The target was phosphohistidine phosphatase SixA from Bacteroidota.

Target sequence: MKTLIIIRHAKAEQGSGKDIERKLTERGHRNAIQMAEKLKAGGYKIDKIFSSPSERTLQTTRHFAEVFGVMANHIRYFESLYLGDVLAISETICWLYQHENVHTLAIVGHNPGVTNFVNDLTHSTINSIPTSGIAVLRIDTDHWDHFATAPKSLEAVLSPKDEN

Starting minibinder sequence: MKTKKEKEFEKLEKEIKKIAEELKKKGKISKTKAIEEYKEVMEKYDDVVEELGGGESAKGFNIALDELEEILEDIENE

In silico complex, binder last:
């Protein structure tokens, strides 16, 4: 059984600069920490993080990595995850085919791609994953190279609005 | 000359930006109406992606969508 944790970046500042450079707001930082702690309190672990290279996803990733003790060499940035769609997200899983020791992967990305990815894989109808929102997927396989055909289920959806 | 795909995503981007603009103009659109229009745009987006695919052509739309969703989150938290 493999676990896939899908995370939308936390709340980011609006500005006139380049989108890729938008930073988290103060509330975004607090929410990212709170959601990482909520996930950890639920008994989840993270072995690796795949992240979009935008500033807001990088800052979100740093908070999750700090809370879960994920070292820098277990974090990988993919240009294709920046505003990536379902296909771009799915293709990053191929990188794990040679990494049998990864049981839990977290992916930090953007809407609508992360929401569509969860819905397509688990046949769910989530309207929109909010900023700092988390979807936890279970993948019924022992090997990531069987990901495409393995049964997948939505185990949990966590958001800042869930009495936290 | 813009492709059909590029034109379709530009239309969707303009629709999302219009909703965001109206939300910023104090009383130009209700929260409920903005959410309804947002959902209608997302249905059109799904249709365009199914027919023409997504990718780079959707980038401008995705940026505008991210902004609108964050505005809607602020309204819902109040």
């Amino acid at each position: 059984m493999k676990t896939l944790i899908i995370i939308r970046h936390a709340k980011a500042e609006q500005g006139s600069g380049k989108d890729i450079e938008r930073k988290l707001t103060e509330r975004g930082h607090r929410n990212a920490i709170q959601m990482a702690e909520k996930l950890k309190a639920g008994g989840y672990k993270i072995d690796k993080i795949f992240s979009s290279p935008s500033e807001r996803t990088l800052q979100t990733t740093r908070h999750f990595a700090e809370v879960f003790g994920v070292m820098a060499n277990h974090i990988r940035y993919f240009e294709s995850l920046y505003l990536g769609d379902v296909l771009a997200i799915s293709e990053t899983i191929c990188w794990l085919y040679q990494h049998e020791n990864v049981h839990t992967l977290a992916i930090v990305g953007h809407n609508p791609g992360v929401t569509n990815f969860v819905n397509d894989l688990t046949h769910s109808t989530i309207n929109s994953i909010p900023t700092s929102g988390i979807a936890v997927l279970r993948i019924d396989t022992d090997h990531w190279d069987h990901f495409a055909t393995a049964p997948k289920s939505l185990e949990a959806v966590l958001s800042p609005k869930d009495e936290n | 000359m813009k492709t059909k795909k590029e034109k379709e995503f530009e239309k969707l981007e303009k629709e999302i930006k219009k909703i965001a603009e109206e939300l910023k103009k104090k009383g130009k659109i209700s929260k409920t109406k903005a959410i309804e229009e947002y959902k209608e745009v997302m249905e059109k987006y799904d249709d365009v992606v199914e027919e023409l695919g997504g990718g780079e052509s959707a980038k401008g739309f995705n940026i505008a969508l991210d902004e609108l969703e964050e505005i809607l989150e602020d309204i819902e938290n109040e």

All structures and binding effects described here came from computation rather than measurement.

The first mutant, Glu67Ser, replaced a third-helix binder residue that rested against target Gln14. With this replacement, the binder was predicted to rank alongside the starting design, which remained the reference (the best design so far). Ser67 formed a hydrogen bond to Gln14, which may have offset the packing lost with the longer side chain.

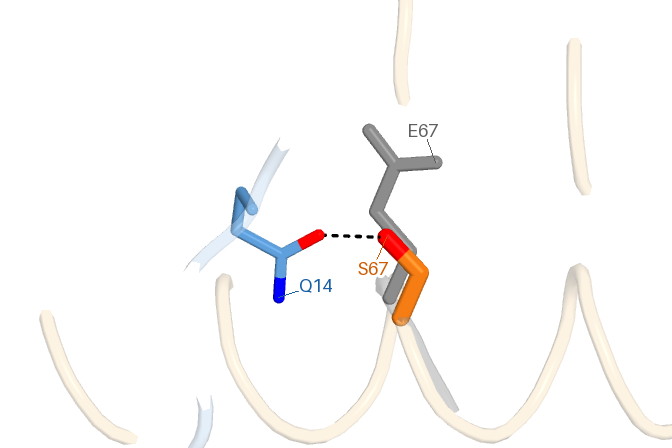
Glu67Ser beside target Gln14, with the old side chain in gray, the new one in orange and target residues in blue. These views use one predicted model apiece and draw its polar contacts as dashes; only those that persist from model to model count as bonds in the text.

Ile63Val+Glu73Ile altered two positions on the same helix. Binder Ile63 lay against target Asp19 and Leu83, while Glu73 formed a salt bridge with Arg8, contacted Pro130 and hydrogen-bonded to the backbone and side chain of Thr131. The predicted effect on binding, judged against the reference, was a large reduction. No reliable binding position emerged. Isoleucine cannot make the polar side-chain contacts of glutamate, a plausible cause, but the two replacements were not separated.

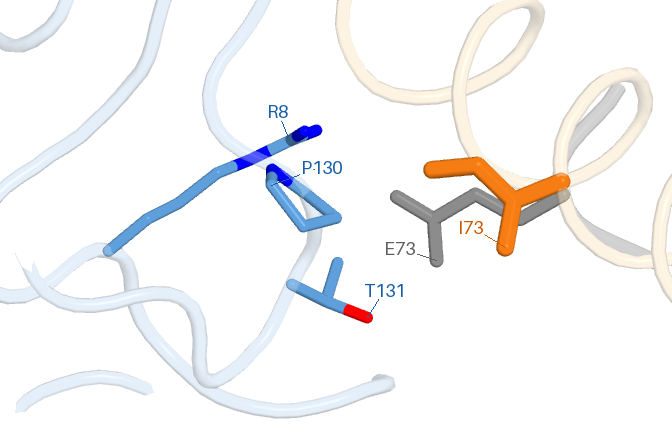
Glu73Ile overlaid on the reference pose, with target Arg8, Pro130 and Thr131.

Glu69Gln changed a third-helix binder residue that lay against target Arg8, formed a salt bridge with it and hydrogen-bonded to Asn111 and Ser128. The modelled effect on binding was strongly detrimental, and the mutant could not be placed with confidence. Glutamine retains the size of glutamate and can still hydrogen-bond, so the loss suggested that negative charge beside Arg8 was important.

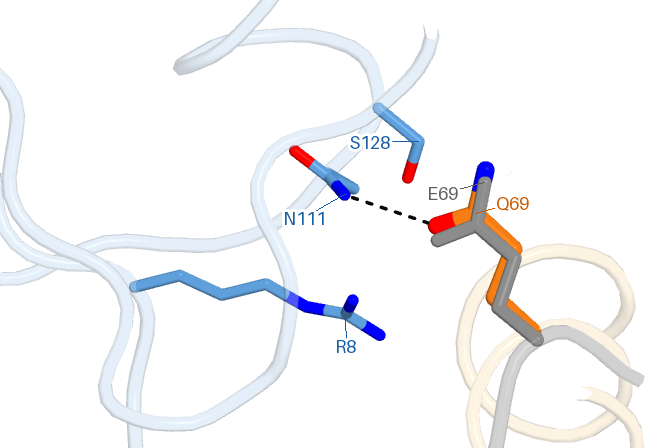
Glu69Gln with target Arg8, Asn111 and Ser128.

Glu70Gln+Glu73Tyr replaced the binder's Thr131-bonded glutamate together with Glu70, one helical turn away. Glu70 formed salt bridges with target Lys11 and Arg22, lay against Lys11 and Thr131, and hydrogen-bonded to the Ala12 backbone and, through its own backbone, to Lys11. This mutant was predicted to rank far below the reference, and its binding geometry was uncertain. Removing two acids from a basic patch probably weakened the attraction, although neither replacement could be blamed individually.

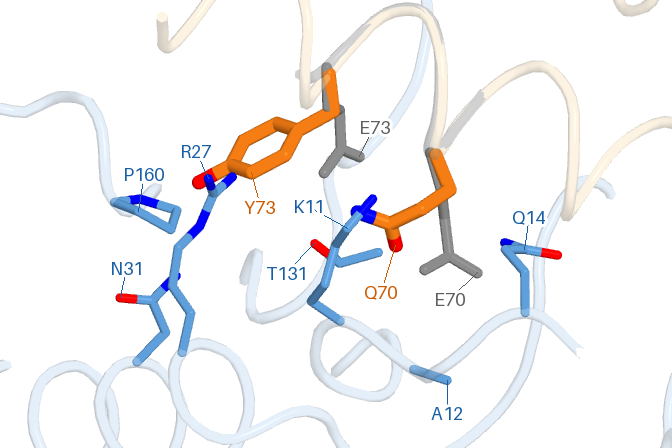
Glu70Gln+Glu73Tyr overlaid on the reference pose, with target residues including Lys11, Ala12, Gln14 and Thr131.

Glu73Asn changed only the binder residue that linked target Arg8 and Thr131. Judged against the reference, the computed effect on binding was a large reduction, with no dependable model of the complex. Asparagine is polar but shorter and uncharged, so this position appeared to need the reach of glutamate, its charge or both.

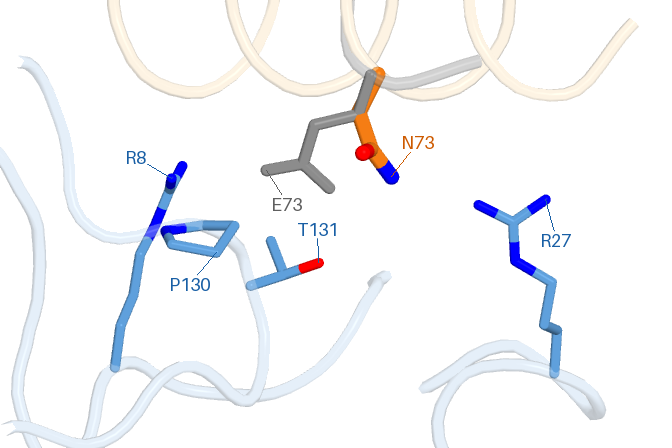
Glu73Asn overlaid on the reference pose, with target Arg8, Arg27, Pro130 and Thr131.

Glu70Arg reversed the charge of the binder residue paired with target Lys11 and Arg22. The predicted effect on binding was severely detrimental, and no trustworthy arrangement of the two chains was found. A bulky cation would be expected to repel those basic residues and could not accept the hydrogen bond from the Ala12 backbone.

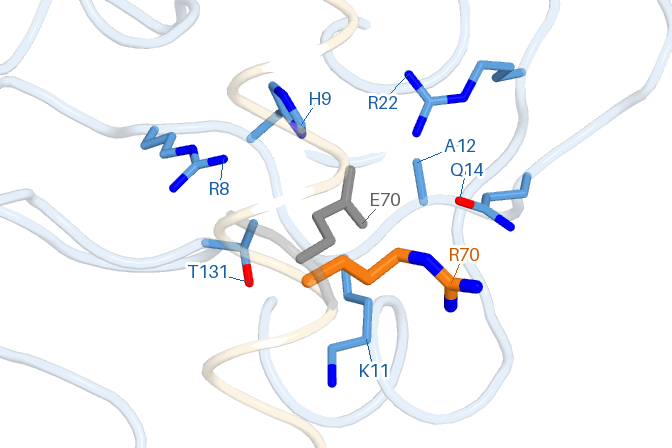
Glu70Arg with target residues including Lys11, Ala12, Arg22 and Thr131.

Glu73Arg placed a long, basic side chain where the binder's glutamate had engaged target Arg8, Pro130 and Thr131. With it, the binder ranked far below the reference in predicted binding and again lacked a credible position on the target. Repulsion from Arg8 may have contributed, but every mutant altering position 73 fared badly, whether the new residue was aliphatic, aromatic, polar or basic. Loss of the carboxylate was the simplest shared explanation.

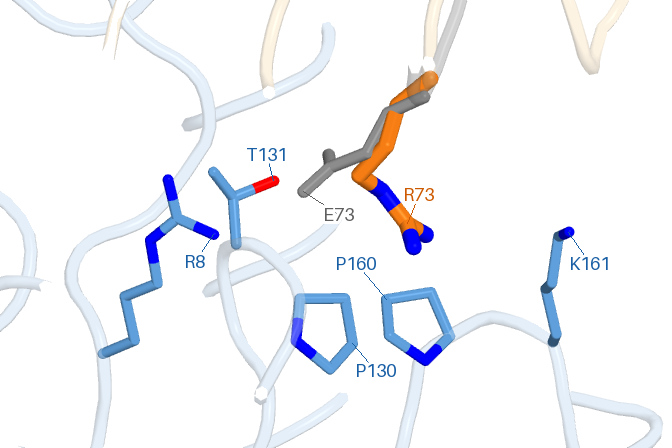
Glu73Arg overlaid on the reference pose, with target Arg8, Pro130, Thr131, Pro160 and Lys161.

Tyr38His changed a residue in the binder's second helix that only grazed target Ser128. The modelled effect on binding, relative to the reference, was a reduction. His38 made marginal contact with Asn127 and Ser128, and elsewhere binder Glu67 no longer rested against Gln14. These small differences did not clearly explain the result.

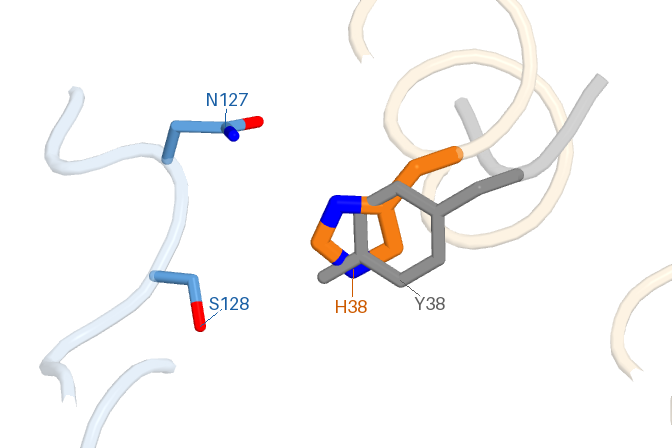
Tyr38His with target Asn127 and Ser128.

Ile63Lys introduced a positive charge where the binder's isoleucine lay against target Asp19 and Leu83. The computed effect on binding was detrimental. Lys63 touched the same residues but formed no salt bridge with Asp19. Binder Asn62 gained a hydrogen bond to the Leu83 backbone and the backbone of binder Asp66 gained one to Arg8, while Glu67 lost its packing against Gln14. A flexible, charged side chain may have suited the hydrophobic Leu83 less well than isoleucine did.

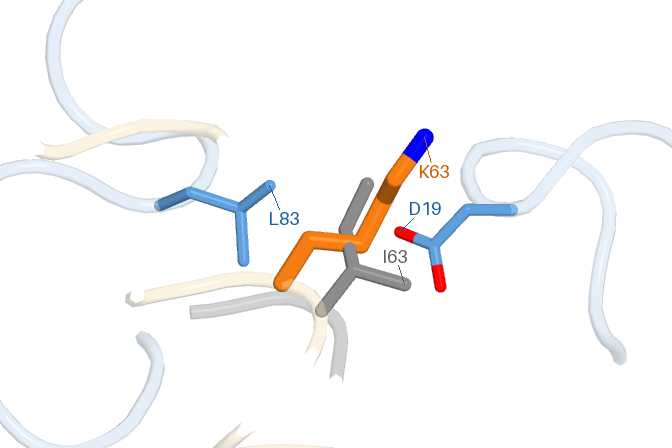
Ile63Lys with target Asp19 and Leu83.

Ile71Leu exchanged isomers at a third-helix binder position that only brushed target Lys11. With this replacement, the binder was predicted to rank above the reference, and the mutant became the new reference. Leu71 remained peripheral, with faint contacts to Lys11 and Gln14 that did not account for the gain. Leucine generally favors helices more than the beta-branched isoleucine does, so it may have steadied the helix carrying the acidic residues.

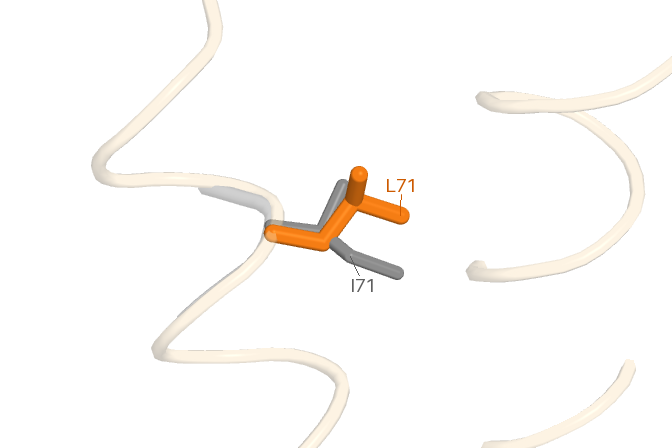
Ile71Leu, with no target residue near enough to be drawn.

Asp66Glu lengthened a third-helix binder residue that formed salt bridges with target Arg8, Arg22 and Arg56 and a hydrogen bond to His9. Judged against the Ile71Leu reference, the predicted effect on binding was an improvement, and the replacement was carried forward. Glu66 gave up the salt bridge with Arg22 but kept its links to Arg8, Arg56 and His9. It also hydrogen-bonded to His110 and the Asn111 backbone and nestled against both histidines. The extra methylene apparently carried the charge farther into this arginine- and histidine-lined site.

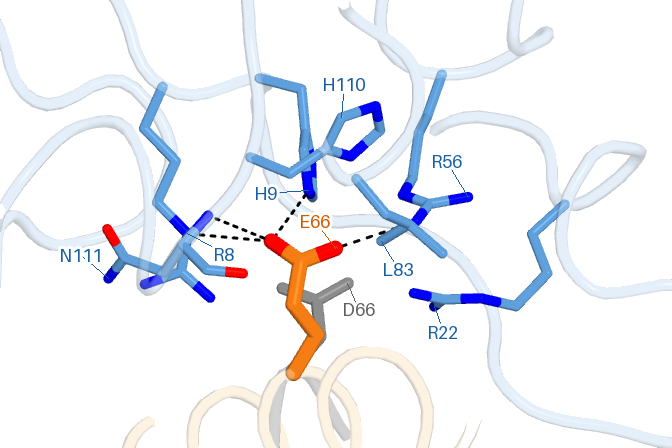
Asp66Glu with target residues including Arg8, His9, Arg22, Arg56, His110 and Asn111.

Glu70Asp shortened a neighboring binder acid. In the updated reference, Glu70 lay against target Lys11 and Thr131, formed a salt bridge with Arg22, and made hydrogen bonds to the Ala12 backbone and from its own backbone to Lys11. The modelled effect on binding was strongly detrimental. Asp70 kept the Arg22 salt bridge and the backbone bond to Lys11 and gained a hydrogen bond to Gln14, but lost the packing and the bond to Ala12. Binder Glu66 also lost its salt bridge with Arg8 and its close fit against His9 and His110. Charge alone thus seemed insufficient at position 70, where the length of glutamate may also have helped seat Glu66.

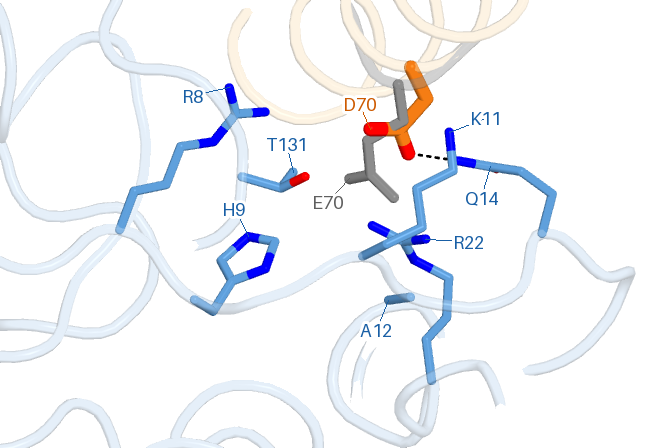
Glu70Asp with target residues including Lys11, Ala12, Gln14, Arg22 and Thr131.

Gly54Ser+Asn62Ser combined a loop replacement with one in the third helix. Binder Gly54 made only glancing contact with target Asp85, while Asn62 lay against Leu83 and Pro112 and hydrogen-bonded to the Leu83 backbone. This mutant was predicted to rank above the reference and took its place. Ser54 formed a hydrogen bond to Asp85, whereas Ser62 retained only the packing against Leu83. Elsewhere, binder Tyr45 gained a hydrogen bond to Asn116, and Lys59 gained one to the Tyr82 backbone. The new hydroxyl may have anchored the loop, or the smaller residue at 62 may have let the helices settle differently, but their contributions were not isolated.

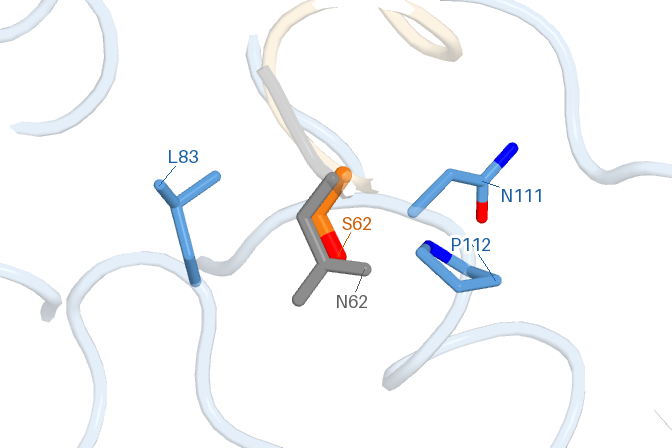
Asn62Ser with target Leu83, Asn111 and Pro112.

Leu65Val shortened a third-helix binder side chain that rested on target Pro112. Judged against the new reference, the computed effect on binding was neutral, and the replacement was not retained. Val65 still contacted Pro112, although binder Tyr45 lost its hydrogen bond to Asn116. Either aliphatic residue appeared adequate against the proline ring, and the Tyr45 bond seemed dispensable.

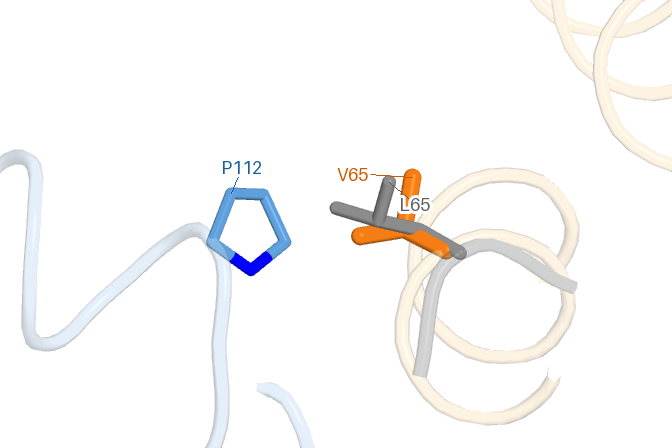
Leu65Val with target Pro112.

Glu67Asn removed a binder charge that now sat near the like-charged target Asp19. Glu67 also lay against Gln14 and hydrogen-bonded to it through its backbone. The predicted effect on binding was neutral, and the reference was unchanged. Asn67 kept the backbone bond but lost both the packing and the charge clash, changes that may have cancelled out. Together with Glu67Ser, this suggested a position tolerant of different polar side chains.

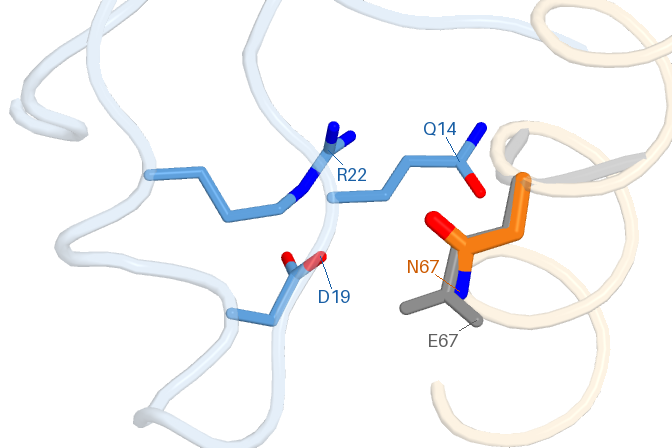
Glu67Asn with target Gln14, Asp19 and Arg22.

The best design overall carried Gly54Ser+Asn62Ser+Asp66Glu+Ile71Leu. It ranked far above the starting design in predicted binding, and its interface was modelled with confidence.

Final minibinder sequence: MKTKKEKEFEKLEKEIKKIAEELKKKGKISKTKAIEEYKEVMEKYDDVVEELGSGESAKGFSIALEELEELLEDIENE

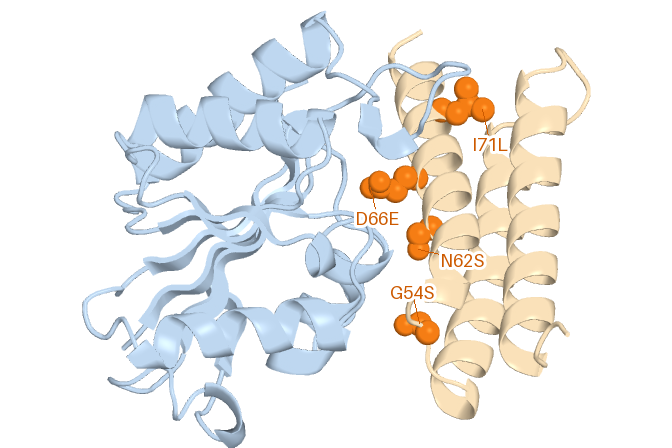
The final complex, with the target in pale blue, the binder in pale orange and side chains that differ from the start as orange spheres.

Overall, the predictions favored a helix presenting glutamates at binder positions 66, 69, 70 and 73 to the target's basic, polar surface. In the best design, Glu66 reached Arg8, Arg56, His9 and His110, Glu69 joined Arg8, Asn111 and Ser128, Glu70 engaged Arg22, Lys11 and the Ala12 backbone, and Glu73 hydrogen-bonded to Thr131. Length appeared to matter as well as charge, since glutamate outranked aspartate at both 66 and 70. Binder Asp74 added a salt bridge with Lys11 but was not varied.

Beside this acidic core, the predictions favored isoleucine over lysine at binder position 63, against target Leu83, and accepted leucine or valine at 65, against Pro112. They preferred leucine at 71, tyrosine at 38 and, as a pair, serines at 54 and 62, near target Asp85 and Leu83, while position 67 accepted glutamate, serine or asparagine. The largest predicted losses, and thus the changes most to be avoided, came with neutralizing Glu69 or Glu73, reversing the charge of Glu70 or Glu73, and shortening Glu70.